The target is a DNA-directed DNA polymerase family B exonuclease domain-containing protein from a Candidatus Aenigmatarchaeota archaeon.

Target sequence: MILTVQTDRFSENAKILAIGIKTYSSIKTWNNWEYASEEEMLSNFINYFLSKDDKIIIGFNVMKFDIPLLLLKSVNLQTFSGFFKKINFSNIVDLFMILTFTEKGEIKGLNCYLEKYKIPSAVSDREMLKLYERKEYRKFEDAFERKLQSIDELFLRLWKKVKVDDRDVF

Starting minibinder: SFKDASVDVAKKILKGPVSIDEAIDILKKLLKKGGLLEFFEKELDKIEEEGKDDPEGDFKFKLKVVEFLLKVNQFIDN

The two are predicted to dock like this:
Amino acid sequence: MILTVQTDRFSENAKILAIGIKTYSSIKTWNNWEYASEEEMLSNFINYFLSKDDKIIIGFNVMKFDIPLLLLKSVNLQTFSGFFKKINFSNIVDLFMILTFTEKGEIKGLNCYLEKYKIPSAVSDREMLKLYERKEYRKFEDAFERKLQSIDELFLRLWKKVKVDDRDVF
Amino acid sequence: SFKDASVDVAKKILKGPVSIDEAIDILKKLLKKGGLLEFFEKELDKIEEEGKDDPEGDFKFKLKVVEFLLKVNQFIDN
Repeated sequence: MILTVQTDRFSENAKILAIGIKTYSSIKTWNNWEYASEEEMLSNFINYFLSKDDKIIIGFNVMKFDIPLLLLKSVNLQTFSGFFKKINFSNIVDLFMILTFTEKGEIKGLNCYLEKYKIPSAVSDREMLKLYERKEYRKFEDAFERKLQSIDELFLRLWKKVKVDDRDVF
Repeated sequence: SFKDASVDVAKKILKGPVSIDEAIDILKKLLKKGGLLEFFEKELDKIEEEGKDDPEGDFKFKLKVVEFLLKVNQFIDN
């Protein structure tokens, strides 16, 4: 499953604007304007996450940001221990870690890698925040779903590259 | 299992008023019990140093603890 979290900033005090999961067959999002509180949004997301059998979590910089933020913000929920346990027994594929390793540690944003792999750019985090502040929620949702699709395509392009390089040829 | 113990440790450190010294001691004991201390001690020492350098950064320290435990748990996934 592709996992991403949209926030107002990249810091420990980040406000969660939305959480998104893309599976092979579906996209589901949790948007903070649809809930009375961040805690309610997290609880609904975690219940859905726990209901899935997927053992692979894919994302961009999720090891350093998205997953730790979700865990820290959910610590007071009754579902915390189950949530962390499932993550601990999942395989986390962090595309940022893979790309920085294969490109000799050069640090680049998501859109730089999307462009390199000929994938349409995602709406920037700054513009996503502007859409949220202006209450342009339909545009926000459309952009966020496209971001999930772009991350999924980046994963597929990296997987295809590995498969070609590993081909034993006649 | 180490992964199950790490959930209990994380809950204890994140929920309680736990000092940086106490949190690091708990984490070192967890790592030692799992035979992992020699692999992660330097990174844990850096987290301790950064936490003590920013005494108002309680949320930041807790985020680093969670990130650390995720990293350890992914490392031991055979």

All structures and binding outcomes described here came from computation, not from experiment.

The first trial put arginine in place of Lys60, in the binder's fourth helix, and predicted binding matched that of the starting design. Both side chains lay against the target's Glu12. One long, positively charged residue apparently served as well as the other, and the starting design remained the baseline.

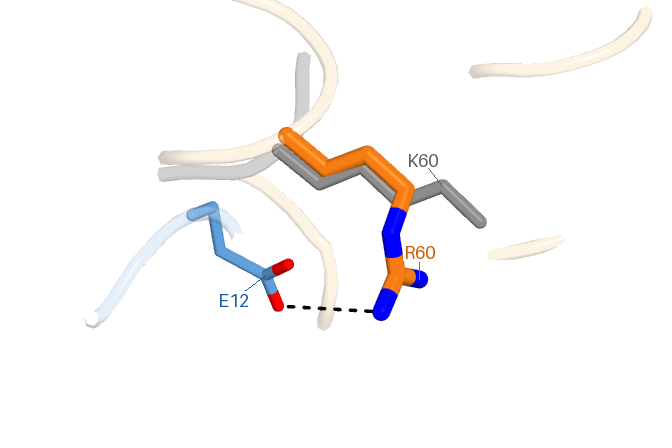
Arginine in place of Lys60 beside target Glu12, with the old side chain gray, the new one orange and target residues blue. Dashes in these pictures mark polar contacts in a single prediction; only those that persist from model to model count as bonds in the text.

The second trial changed the binder with leucine in place of Lys3, in the first helix, and valine in place of Lys60. Predicted binding improved. Lys3 had hydrogen-bonded to the backbone of target Asn88 and rested against that residue and Phe89. Leucine gave up the bond but extended the packing to target Phe84 and Lys85, while Val60 made no lasting contact. A nonpolar side chain plausibly suited this aromatic patch, although the two replacements were not tested separately. Both entered the baseline.

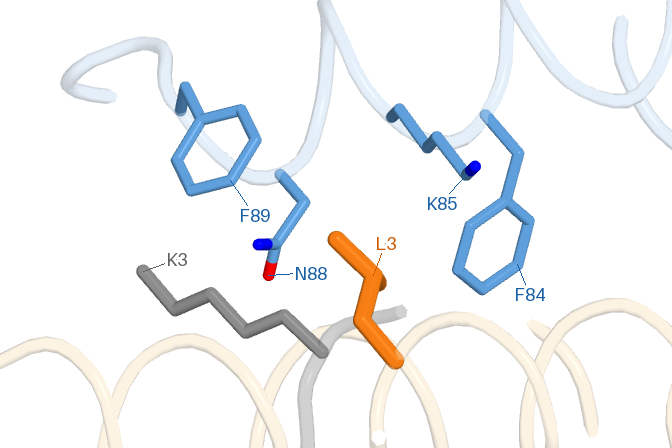
Leucine in place of Lys3, with target Phe84, Lys85, Asn88 and Phe89.

With asparagine in place of Leu3, tryptophan in place of Ala10 and tyrosine in place of Lys11, the modelled interaction suffered badly in trial three. In the baseline, these first-helix residues had covered the target's Phe80, Phe84 and Phe89 between them. The variant could not be placed reliably, so its contacts were unknown. Lost nonpolar packing at position 3 and crowding by the new rings were both possible causes.

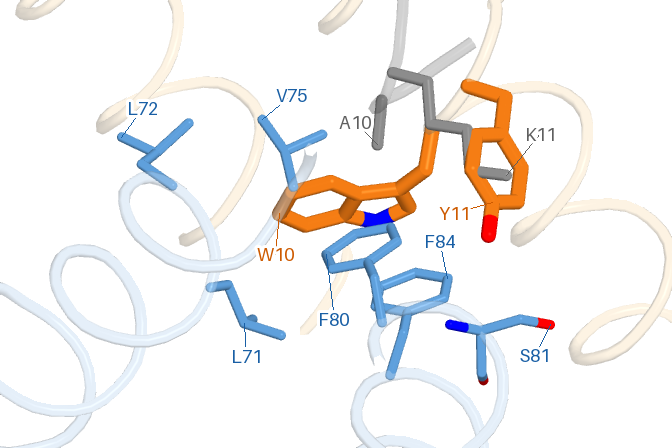
Tryptophan in place of Ala10 and tyrosine in place of Lys11, near target Val75, Phe80, Ser81 and Phe84.

Trial four, with valine in place of Lys62, leucine in place of Lys71 and glutamate in place of Gln74, was predicted to bind much more loosely. All three sat in the fourth helix. Val62 still met target Leu72, and Leu71 settled against target Met63. Gln74, however, had hydrogen-bonded to the backbone of target Asn88 and Ser90, whereas glutamate only grazed Asn88. Glutamine's amide can donate hydrogen bonds to backbone carbonyls and a carboxylate cannot, which made this replacement the likeliest suspect.

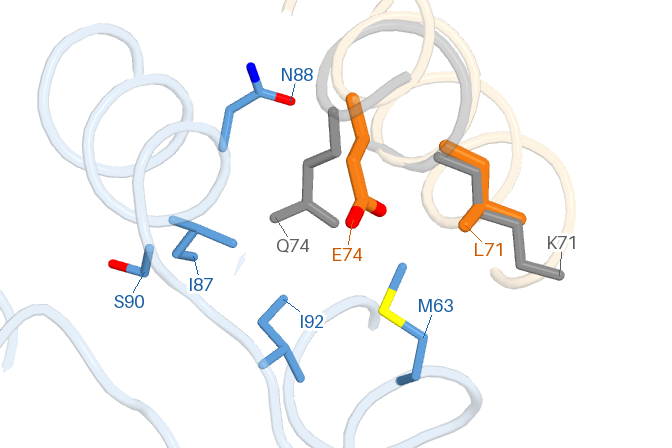
Glutamate in place of Gln74 and leucine in place of Lys71, near target Met63, Asn88, Ser90 and Ile92.

Trial five introduced lysine in place of Ala10, alanine in place of Leu14 and aspartate in place of Glu67. What followed was severe impairment of predicted binding, with no dependable model of the complex. Any of the three could have contributed. Lysine brought a charge toward target Phe80, alanine removed most of a side chain that had covered target Leu72 and Val75, and aspartate shortened the acid that had formed a salt bridge with target Lys64.

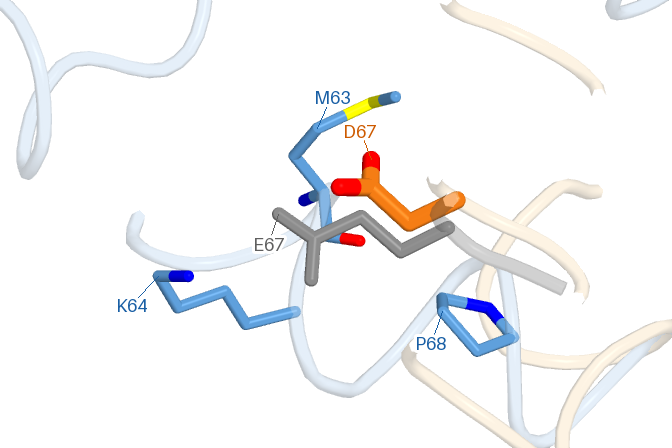
Aspartate in place of Glu67, overlaid on the baseline's pose, with target Met63, Lys64 and Pro68.

In trial six, lysine in place of Leu14, leucine in place of Phe59 and threonine in place of Asp77 left the computed interaction essentially unaffected. Lys14 kept the contacts with target Leu72 and Val75, presumably through its long hydrocarbon stem, and Thr77 retained a hydrogen bond to target Asn88. Leu59 lost the ring's broad packing, but its backbone and those of nearby binder residues formed hydrogen bonds with the target's Ser11–Glu12 loop. These gains may have offset the losses. The baseline stood.

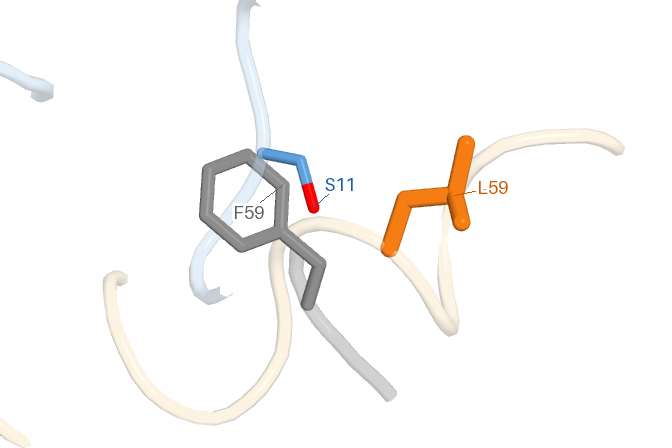
Leucine in place of Phe59 near target Ser11, with the old binder overlaid on the new pose.

Isoleucine in place of Leu70, the only replacement in trial seven, was predicted to tighten binding. This fourth-helix position had touched target Met63, Phe84, Ile87 and Asn88. Isoleucine kept just Met63 and Ile87, while the binder's Leu14 picked up target Phe80. The contacts alone did not explain the gain, though branching closer to the backbone may have fitted the same nonpolar volume more comfortably. Ile70 was carried forward.

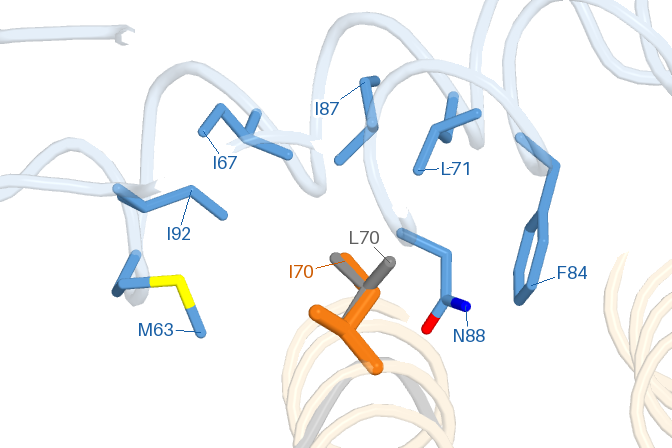
Isoleucine in place of Leu70, among target Met63, Phe84, Ile87 and Asn88.

Trial eight combined glutamate in place of Lys11, lysine in place of Val60 and isoleucine in place of Val66, with no net effect on predicted binding. Glu11 stayed against target Phe80 but lost the hydrogen bond to Ser81, and Lys60 found no stable partner. The larger Ile66 added target Leu72 to its contacts with Pro68 and Leu71. Small gains and losses may have cancelled, and none of the replacements was kept.

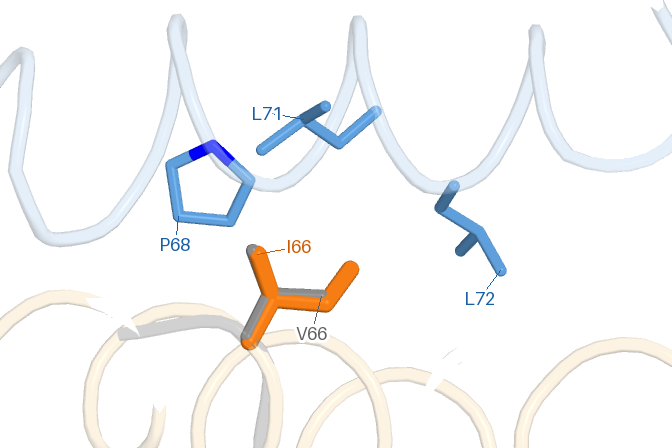
Isoleucine in place of Val66, with target Pro68, Leu71 and Leu72.

The modelled interaction suffered greatly in trial nine, which put tryptophan in place of Phe59, histidine in place of Val66 and methionine in place of Leu69. No trustworthy complex emerged. In the baseline, Phe59 had lain between the target's Phe10–Glu12 loop and its Leu69 and Leu72, while the binder's Leu69 had touched target Phe84. A larger ring at position 59 may not have fitted, and polar histidine seemed ill suited to the nonpolar surface of target Pro68 and Leu71.

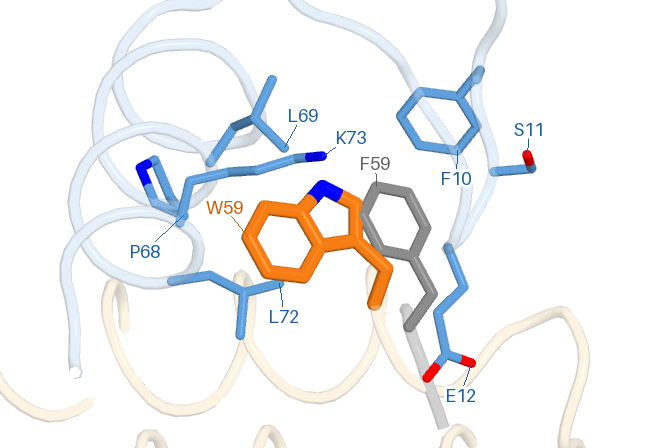
Tryptophan in place of Phe59, overlaid on the baseline's pose, near target Phe10, Ser11, Glu12, Leu69 and Leu72.

Trial ten, with arginine in place of Ala10 and tyrosine in place of Leu14, was expected to bind far more loosely. Again the binder's position was too uncertain to read contacts from. The original residues had faced a hydrophobic patch formed by target Leu72, Val75 and Phe80, which might have accommodated neither a long charged group nor a rigid ring bearing a hydroxyl.

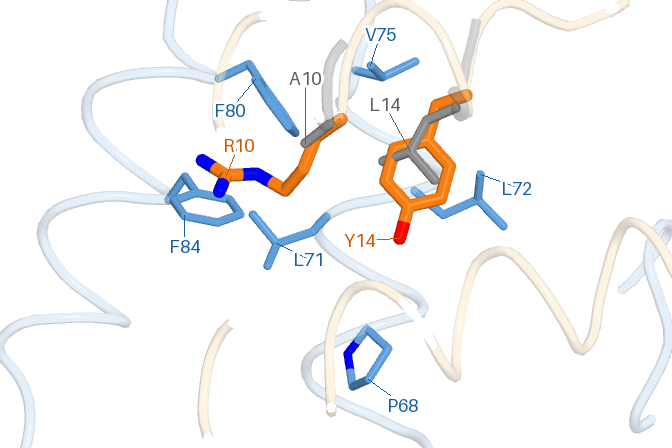
Arginine in place of Ala10 and tyrosine in place of Leu14, overlaid on the baseline's pose, near target Leu72, Val75, Phe80 and Phe84.

Trial eleven brought glutamate in place of Asp4, tyrosine in place of Glu56 and valine in place of Ile70, and predicted binding was sharply impaired. Glu4 preserved the salt bridge to target Lys85. Tyr56, in a binder loop, left target Ser11 and only brushed Glu12. Val70 still reached target Met63 and Ile87, but being smaller it may have filled that space less well. Such modest contact changes did not fully account for the drop.

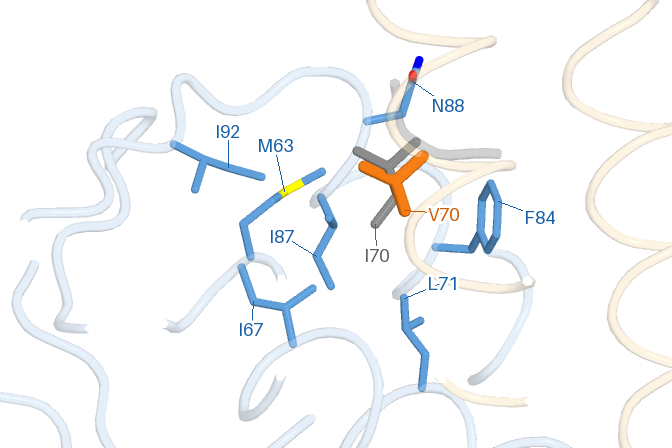
Valine in place of Ile70, among target Met63, Phe84, Ile87 and Asn88.

In trial twelve, the predicted interaction was unaffected by tyrosine in place of Asp77. At the end of the fourth helix, the aspartate had only skimmed target Asn88 and Phe89, and tyrosine made no persistent contact. Little was apparently lost or gained, so the baseline kept aspartate.

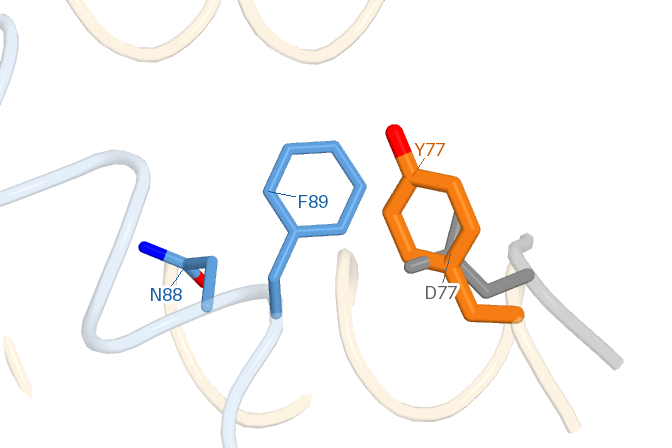
Tyrosine in place of Asp77, near target Asn88 and Phe89.

With leucine in place of Lys11 and tryptophan in place of Glu67, trial thirteen was predicted to bind much more weakly. Leu11 touched target Val75 and Phe80 but could not hydrogen-bond to Ser81. Trp67 bonded to the backbone of target Met63 and spread across Ile67, Pro68 and Ile92, at the cost of the salt bridge to Lys64. Binder residues 10, 59 and 62 also lost contacts. The new packing apparently could not repay these losses.

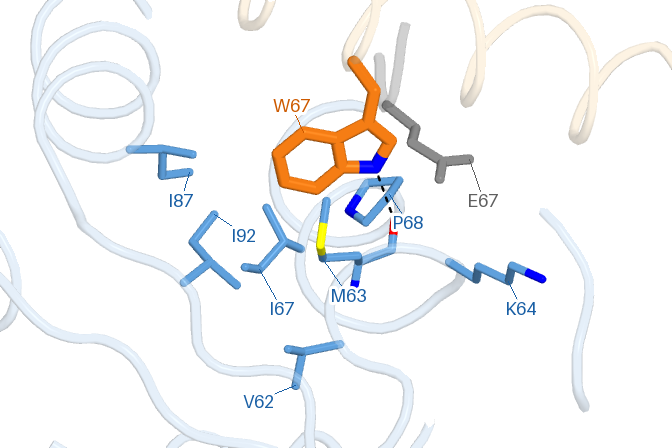
Tryptophan in place of Glu67, near target Met63, Lys64, Ile67, Pro68 and Ile92.

Trial fourteen tested valine in place of Leu14, and predicted binding was impaired. Valine kept target Leu72 and Val75 but no longer reached Phe80, and the neighboring binder residues 7 and 11 lost contacts too. Because the longer lysine had been tolerated here in trial six, albeit with other replacements, reach may have mattered more than strict hydrophobicity.

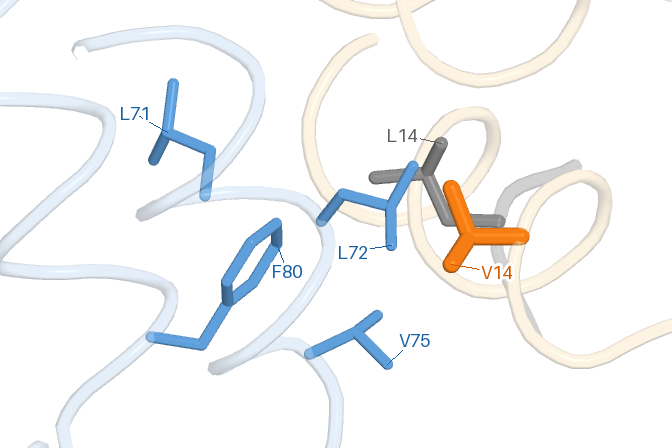
Valine in place of Leu14, with target Leu72, Val75 and Phe80.

The computed interaction suffered heavily in trial fifteen, with phenylalanine in place of Lys62 and threonine in place of Val66. Phe62 lost the contact that lysine had made with target Leu72. Thr66 still met target Pro68 and Leu71, but brought a hydroxyl to a nonpolar surface where isoleucine had been tolerated. Burying that polar group may have been costly, though its effect could not be separated from that of Phe62.

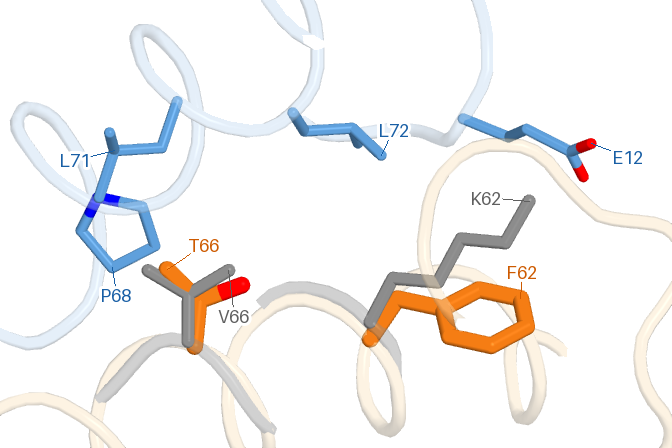
Phenylalanine in place of Lys62 and threonine in place of Val66, near target Pro68, Leu71 and Leu72.

Valine in place of Asp77, in trial sixteen, gave predicted binding much like the baseline's. Like tyrosine, it failed to engage target Asn88 or Phe89. Removing the charge at this edge position apparently achieved little by itself, and valine was not kept.

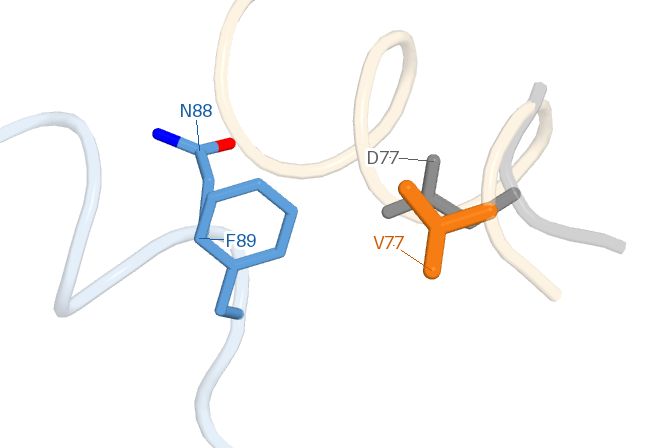
Valine in place of Asp77, near target Asn88 and Phe89.

Trial seventeen introduced glutamate in place of Val7, leucine in place of Ala10 and leucine in place of Asp77, and predicted binding was enhanced. Glu7 let go of target Lys85 but stayed against Phe80 and Phe84, and it hydrogen-bonded to Ser81 as the binder's Lys11 ceased to. Leu10 spanned both of those rings, where alanine had touched only Phe80. Leu77 packed against target Asn88 and Phe89, which neither tyrosine nor valine had managed. Leucine's moderate size and nonpolar tip plausibly suited both sites, but no replacement could be credited alone. All three were kept.

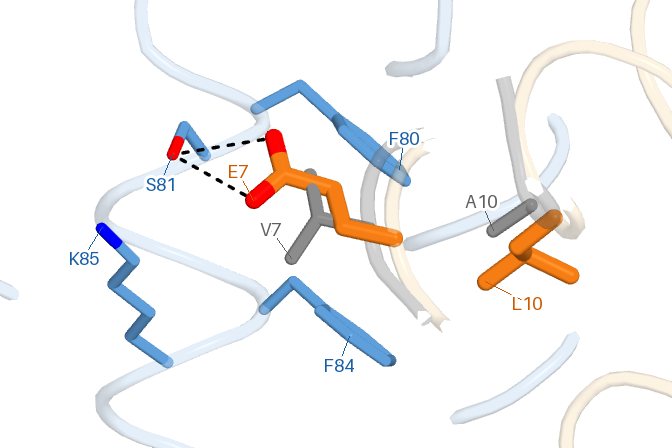
Glutamate in place of Val7 and leucine in place of Ala10, with target Phe80, Ser81, Phe84 and Lys85.

That design was the best overall, with a confidently modelled interface and far better predicted binding than the start. It carried the new residues Leu3, Glu7, Leu10, Val60, Ile70 and Leu77.

Final sequence: SFLDASEDVLKKILKGPVSIDEAIDILKKLLKKGGLLEFFEKELDKIEEEGKDDPEGDFVFKLKVVEFLIKVNQFILN

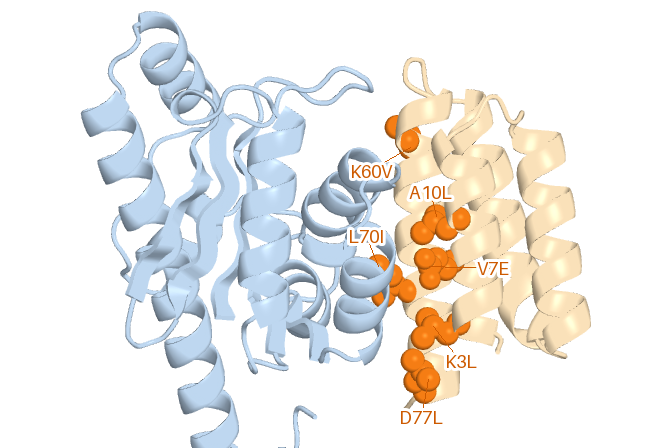
The final complex, with the target pale blue, the binder pale orange and the side chains that differ from the start as orange spheres.

The predictions favored medium-sized aliphatic side chains over this target's hydrophobic surface. In the binder's first helix, that meant leucines at positions 3, 10 and 14, covering target Leu72, Val75, Phe80, Phe84 and Phe89. In the fourth helix, it meant valine or isoleucine at 66 against target Pro68 and Leu71, isoleucine at 70 against target Met63 and Ile87, and perhaps leucine at the more forgiving position 77. The binder's Phe59 covered the target's Phe10–Glu12 loop, while position 60 tolerated several residues.

Around that core, the favored design held specific polar partners: the binder's Asp4 with target Lys85, Glu7 with target Ser81, Glu67 with target Lys64, and Gln74 with the target backbone at Ile87, Asn88 and Ser90. The predictions argued against shortening Leu14. More tentatively, since these replacements came in groups, they also disfavored charged or very bulky residues at 10, polar ones at 66, a smaller one at 70, and giving up either Glu67's salt bridge or Gln74's amide.